# Shaping a minibinder for a MazEF toxin

The target is the mRNA-degrading endonuclease toxin of a MazEF toxin-antitoxin module from Ilumatobacter.

Target sequence: MDVGDVYDADLNEDRRRRVLVISPARFNRLAGRAVVIPEQHGSPDDVLDPWRVVVDDTVYAVDHVRSVPAERLLKLIDRAPAAAVNTIRRAMRAIT

Starting binder: MNKKELKKLKKNAKKLIKEYPEFKKYFDIKIKKDGLTIRKKEKKITSRKFAELQEKADEINPILAEVIFLAHVFGEETVSN

Structure prediction before any mutation:
């Protein structure tokens, strides 16, 4: 798994959630973990906060960033465009 | 930022306004000899529209995209030489 990968993930909730990987493959391999940004509910047309980043109709809550064991990333389902990754990195820089 | 980078940024900001006219619905831009300021307006921008703006701005100049992002987060962002 690498930066921009979108996984179906088990976050110990009633249903699986989409997560976007923001940590590089080299780190993920060495640590056995990934730093991820989970999706949130809600329409992209109703969300206003700049740290809620829209990628392909999915809203990613950058302020909910977390580290998870690699085992929780169940299935690679997509890869985010470079522009979306750049926007997420801008959000990360703005809140850290 | 050096004078050359700032001149390029001003040119790219004008290009963004031409290519994405909705920009001025949500942000004001002030271009001065020694700087550029982007300020968020009262009209709120949705995350979908902002993602569109970020994509267009990033395509033109990633530094411009970052200045716009910071203006959205903090209300105003200024870049100067």
């Amino acid at each position: 798994m690498d930066v921009g990968d979108v996984y179906d993930a088990d976050l110990n909730e009633d249903r699986r959630r989409r997560v976007l990987v923001i940590s590089p493959a080299r780190f993920n391999r060495l640590a056995g973990r990934a730093v991820v940004i989970p999706e949130q509910h809600g329409s992209p047309d109703d969300v206003l906060d700049p740290w809620r980043v829209v990628v392909d109709d999915t809203v990613y809550a950058v302020d909910h960033v977390r580290s998870v064991p690699a085992e929780r990333l169940l299935k690679l389902i997509d890869r985010a465009p470079a522009a979306a990754v750049n926007t997420i990195r801008r959000a990360m820089r703005a809140i850290t | 930022m050096n004078k050359k980078e700032l001149k390029k940024l001003k040119k790219n900001a004008k290009k963004l306004i031409k290519e994405y006219p909705e920009f001025k619905k949500y942000f004001d831009i002030k271009i001065k000899k020694d700087g550029l300021t982007i300020r968020k307006k009262e009209k709120k921008i949705t995350s979908r529209k902002f993602a569109e703006l970020q994509e267009k701005a990033d395509e033109i100049n990633p530094i411009l995209a970052e200045v716009i992002f910071l203006a959205h987060v903090f209300g105003e962002e200024t870049v100067s030489n």

All structures and effects described here come from computation, not from experiment.

## Around the target's R90 and R93

Q: The first mutant changes K to R at position 8 and P to N at position 62. Binder K8 has no steady target contact, while the backbone of P62 hydrogen-bonds to target R90. What happens?

A: Predicted binding is improved, making this the running best. N62 hydrogen-bonds to target R90, and binder F50 and E66 gain contacts with target P50 and R90, respectively. R8 makes no lasting contact, so the polar N62 is the likelier cause, though neither change is tested alone.

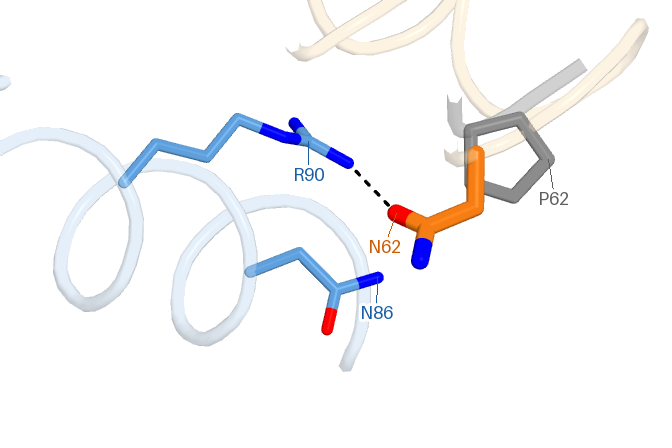
P to N at position 62 near target N86 and R90, with the old side chain gray, the new one orange and target residues blue. These views use one predicted model apiece and draw its polar contacts as dashes; the text follows the consensus of the predictions, so the two can differ.

Q: Binder E66 lies against target R90 and forms a salt bridge with R93. What does E to L at position 66 do?

A: It scores below the running best. Leucine touches both arginines but cannot pair with their charge, so the lost salt bridge probably explains the drop.

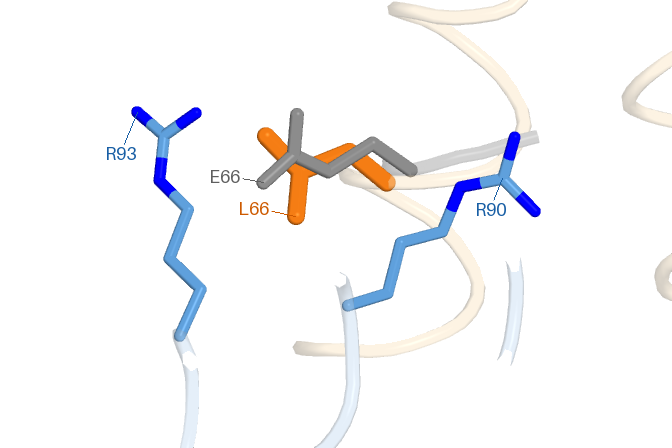
E to L at position 66, beside target R90 and R93.

## Where helices 3 and 4 meet the target

Q: Binder S47 hydrogen-bonds to the backbone of target V47, D49 and R52. Binder R48 forms salt bridges with target D45 and D57, and Q54 hydrogen-bonds to target R90. What follows from S to P at position 47, R to E at position 48 and Q to M at position 54?

A: Predicted binding falls sharply, and no reliable bound arrangement emerges. Proline cannot donate hydrogen bonds, glutamate would face acidic residues, and methionine lacks glutamine's amide. Any of these could contribute.

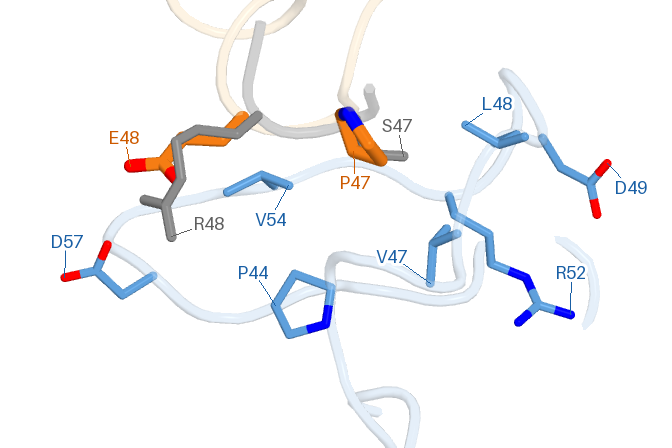
S to P at position 47 and R to E at position 48, with target residues including V47, D49, R52 and D57.

Q: Binder V73 touches target P50. How does V to Y at position 73 fare?

A: The modelled interaction gets stronger, and the change is kept. Y73 retains target P50, reaches W51 and A94, and hydrogen-bonds to the A94 backbone. Its longer reach and hydroxyl apparently outweigh the loss of binder F50's contact with target P50.

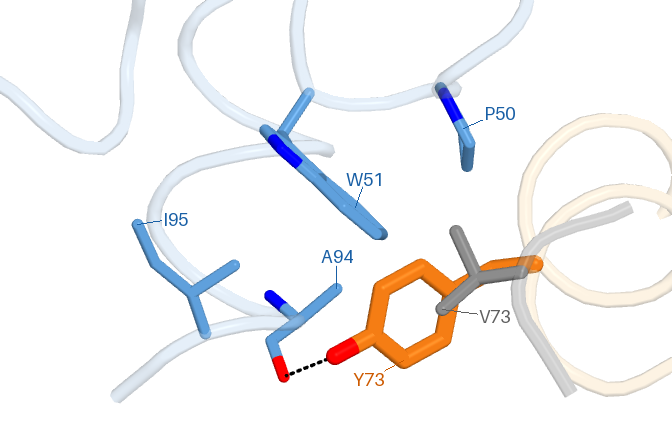
V to Y at position 73, among target P50, W51, A94 and I95.

Q: Binder I45 grazes target V47 and L48, while N62 bonds to target R90 through both backbone and side chain. What about I to L at position 45 with N to E at position 62?

A: The pair is predicted to impair binding. L45 only brushes target L48. E62 keeps the backbone bond to target R90, but its side chain bonds to target N86. These contacts do not reveal which change is responsible.

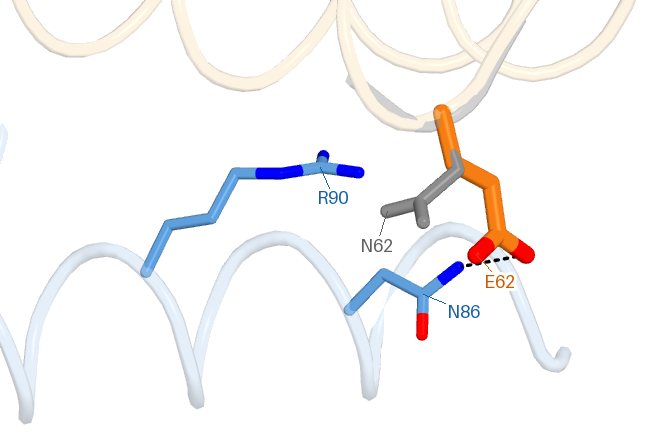
N to E at position 62, near target N86 and R90.

Q: Binder S47 bonds to the target backbone around V47, N62 to target R90, and Y73 to target A94. What is the effect of S to P at position 47, N to P at position 62 and Y to F at position 73?

A: The mutant scores far below the running best. P47 touches target V47 and V54 without hydrogen bonds, and binder T46 and R48 lose contacts along target P44 and D45. P62 keeps only its backbone bond, while F73 still packs but loses the bond to target A94. Lost hydrogen bonds are a plausible cause, though no single site can be blamed.

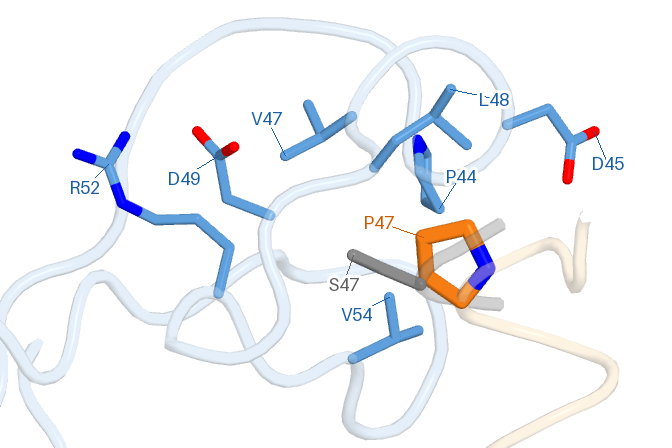
S to P at position 47, with target residues including P44, D45, V47 and V54.

## The binder loop beside target L48

Q: Binder K44 rests against target L48. How does K to P at position 44 compare?

A: Predicted binding is reduced. Proline hardly reaches target L48, and its rigid ring may also restrict the binder's loop.

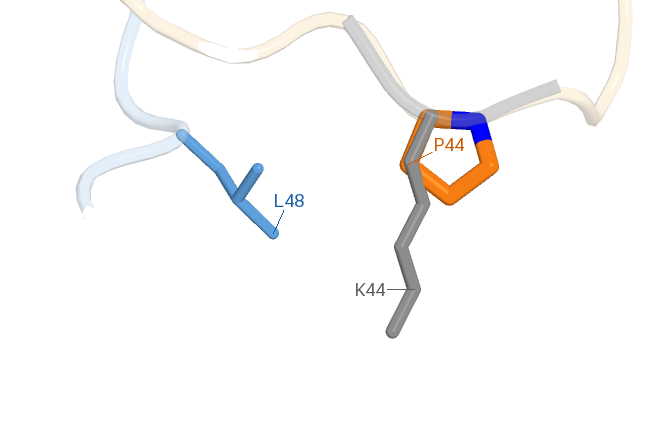
K to P at position 44, next to target L48.

Q: Binder K30 has no steady target contact, and I45 skims target V47 and L48. What comes of K to E at position 30 with I to L at position 45?

A: Predicted binding is essentially unchanged, so the running best stays. E30 remains out of contact and L45 grazes target L48, suggesting that neither contributes much.

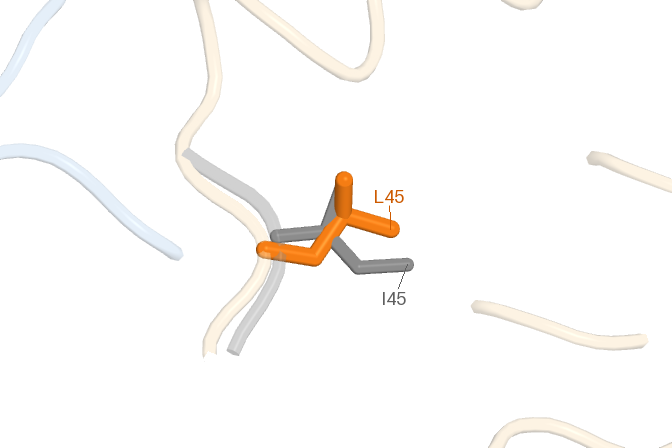
I to L at position 45, with no target residue close enough to draw.

## Along the target helix

Q: Binder E59 and E77 lack steady target contacts, while N62 bonds to target R90. How do E to S at position 59, N to E at position 62 and E to K at position 77 perform together?

A: They score above the running best, and all are carried forward. E62 again bonds to target N86 and, through its own backbone, to target R90. S59 and K77 make no lasting contact. Since E62 also appears in an earlier, lower-scoring mutant, contacts do not explain the gain. Removing other negative charges may make this glutamate easier to accommodate.

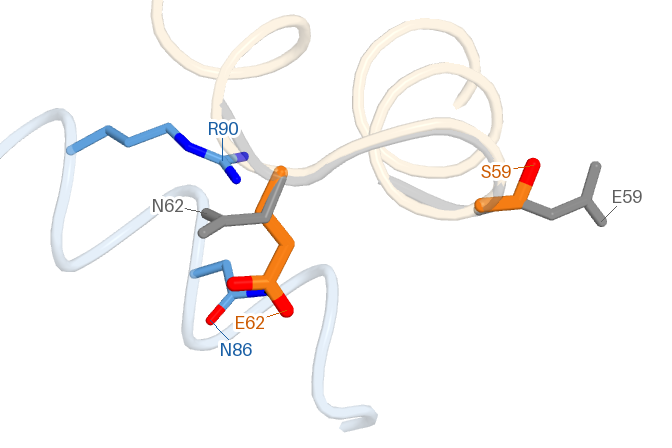
N to E at position 62 and E to S at position 59, with target N86 and R90.

Q: Binder E66 pairs with target R93, F69 sits against target P50, T87, R90 and A91, and Y73 meets target P50, W51 and A94. What happens with E to K at position 66, F to W at position 69 and Y to A at position 73?

A: The modelled interaction gets weaker. K66 puts a positive charge near target R93, W69 trades target T87 for A94, and A73 reaches only target P50. Binder S47 also shifts its backbone bonding. Repulsion and lost packing are likely costs, while tryptophan's own effect is unresolved.

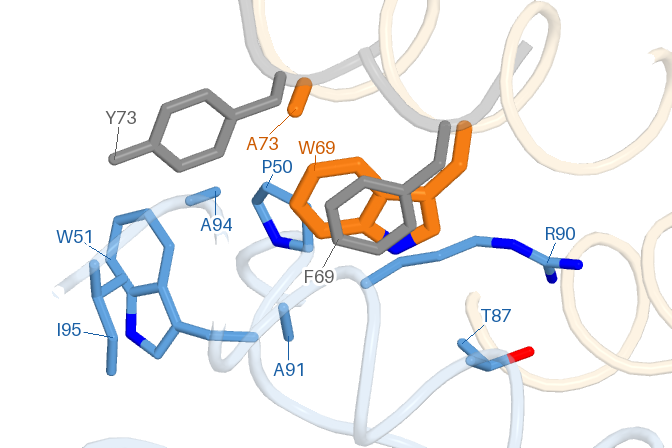
F to W at position 69 and Y to A at position 73, with target residues including P50, W51, T87 and A94.

Q: Binder E55 touches target A83, E66 pairs with target R93, and F69 spans target P50 and the target helix. What about E to S at position 55, E to G at position 66 and F to L at position 69?

A: Predicted binding is greatly reduced, and the binder cannot be placed with confidence. Every side chain shrinks, probably sacrificing packing along with the salt bridge, and glycine may destabilize helix 4.

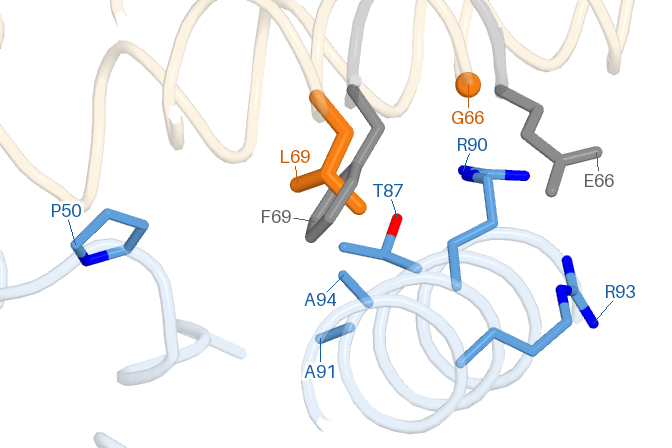
F to L at position 69 and E to G at position 66, with target residues including P50, R90 and R93.

Q: Binder E55 contacts only target A83. What does E to L at position 55 do alone?

A: It is predicted to impair binding, although leucine touches both target A83 and A84, and binder K44 gains contact with target L48. The contacts offer no explanation, but the site may favor a charged side chain.

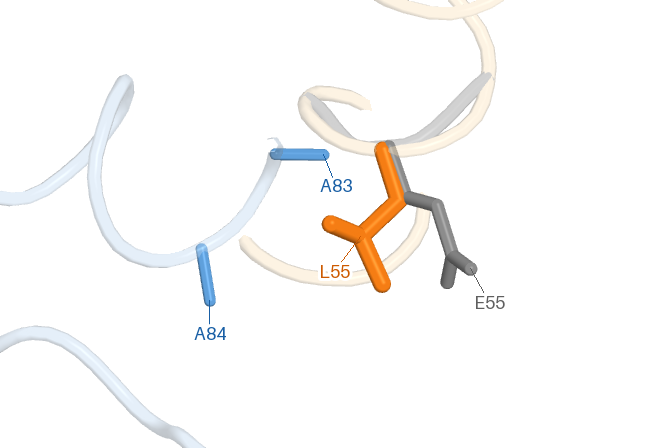
E to L at position 55, beside target A83 and A84.

Q: Binder A65 just reaches target R90, while F69 contacts target P50, T87, R90 and A91. How does A to V at position 65 with F to L at position 69 score?

A: Far below the running best. V65 presses on target R90, and L69 meets target R90 and A94 but loses P50, T87 and A91. Despite some new contacts elsewhere, binder S47 loses its bonds to target D49 and R52. Leucine may be too small to span the target's loop and helix, though valine could also displace the binder.

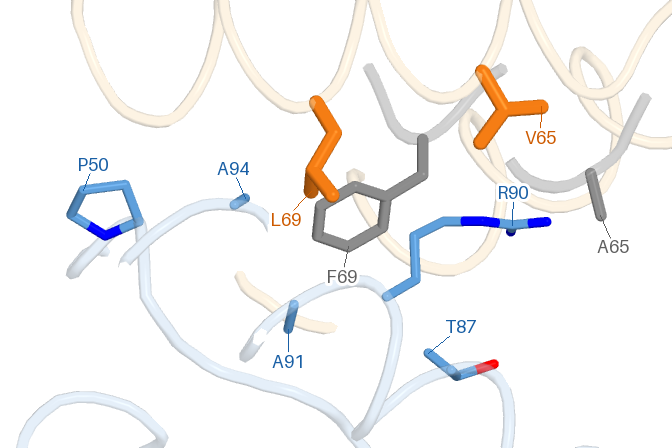
F to L at position 69 and A to V at position 65, with target P50, T87, R90, A91 and A94.

## Helix 3 and the loop before it

Q: Binder R48 forms salt bridges with target D45 and D57, and A51 lies against target V54. What results from R to A at position 48 and A to V at position 51?

A: The modelled interaction gets much weaker, with no dependable placement of the binder. Alanine cannot form the salt bridges and valine may crowd target V54, but their effects are not separated.

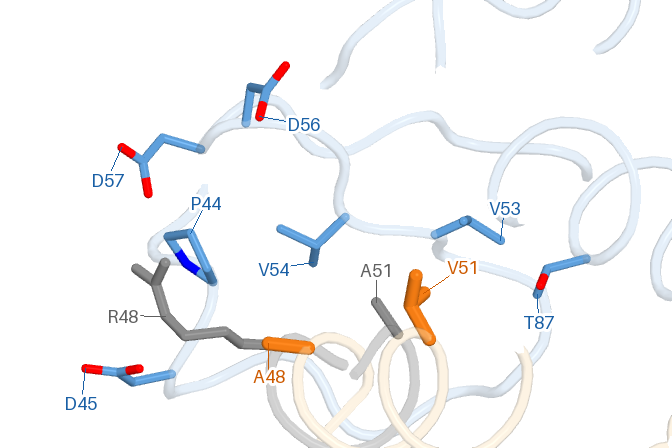
R to A at position 48 and A to V at position 51, with target residues including D45, V54 and D57.

Q: Binder T46 touches target D45. What is the effect of T to S at position 46?

A: The mutant scores about level with the running best and is not kept. Serine makes the same contact, so threonine's methyl group seems dispensable.

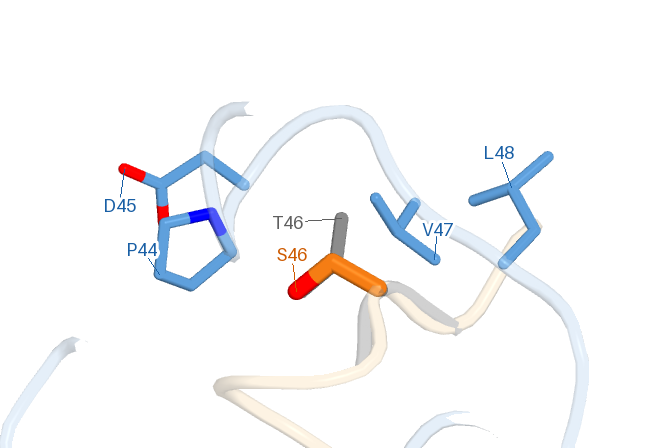
T to S at position 46, near target P44, D45, V47 and L48.

Q: Binder T46 touches target D45, while D58 contacts target A83, hydrogen-bonds to N86 and forms a salt bridge with R90. What about T to F at position 46 with D to Y at position 58?

A: The pair is predicted to impair binding severely, leaving no trustworthy model of the complex. Tyrosine lacks the charge that pairs with target R90, and either ring may be too bulky for its site.

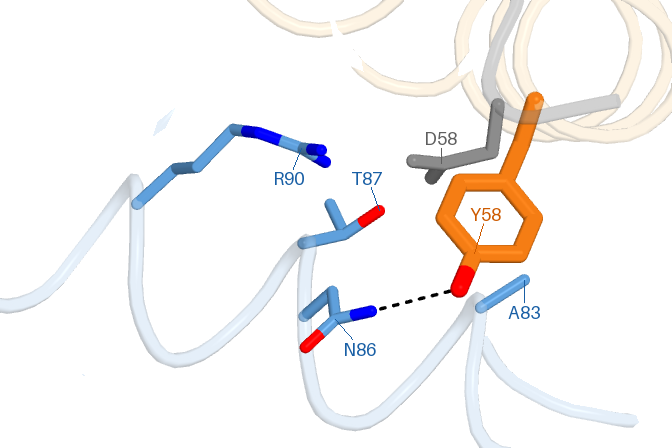
D to Y at position 58, among target A83, N86, T87 and R90.

## The whole interface

The best design overall carries K to R at position 8, E to S at position 59, P to E at position 62, V to Y at position 73 and E to K at position 77. It scores far above the start, with a confidently predicted interface.

Final binder: MNKKELKRLKKNAKKLIKEYPEFKKYFDIKIKKDGLTIRKKEKKITSRKFAELQEKADSINEILAEVIFLAHYFGEKTVSN

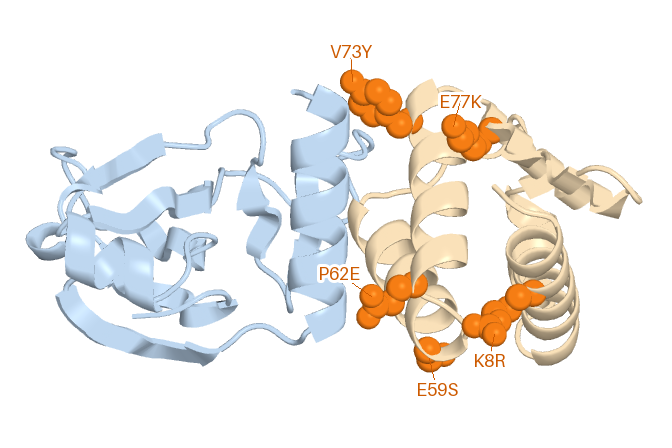
The final complex, with the target pale blue, the binder pale orange and side chains that differ from the start as orange spheres.

Against the target's loop, the predictions favor binder S47 for hydrogen bonds to the backbone and a positive R48 for target D45 and D57, with small residues at positions 46 and 51. Along the target helix, they favor polar or acidic side chains at binder positions 54, 58, 62 and 66 to meet target N86, R90 and R93. Between loop and helix, they favor aromatic rings at positions 69 and 73, with tyrosine at 73 adding a bond to the target backbone.

Single changes support Y73, E66, E55 and K44, while most other preferences are inferred from combined changes. The predictions argue against proline at binder positions 44 and 47, leucine at 55 or 66, smaller side chains at 69 and 73, and like charges facing each other across the interface.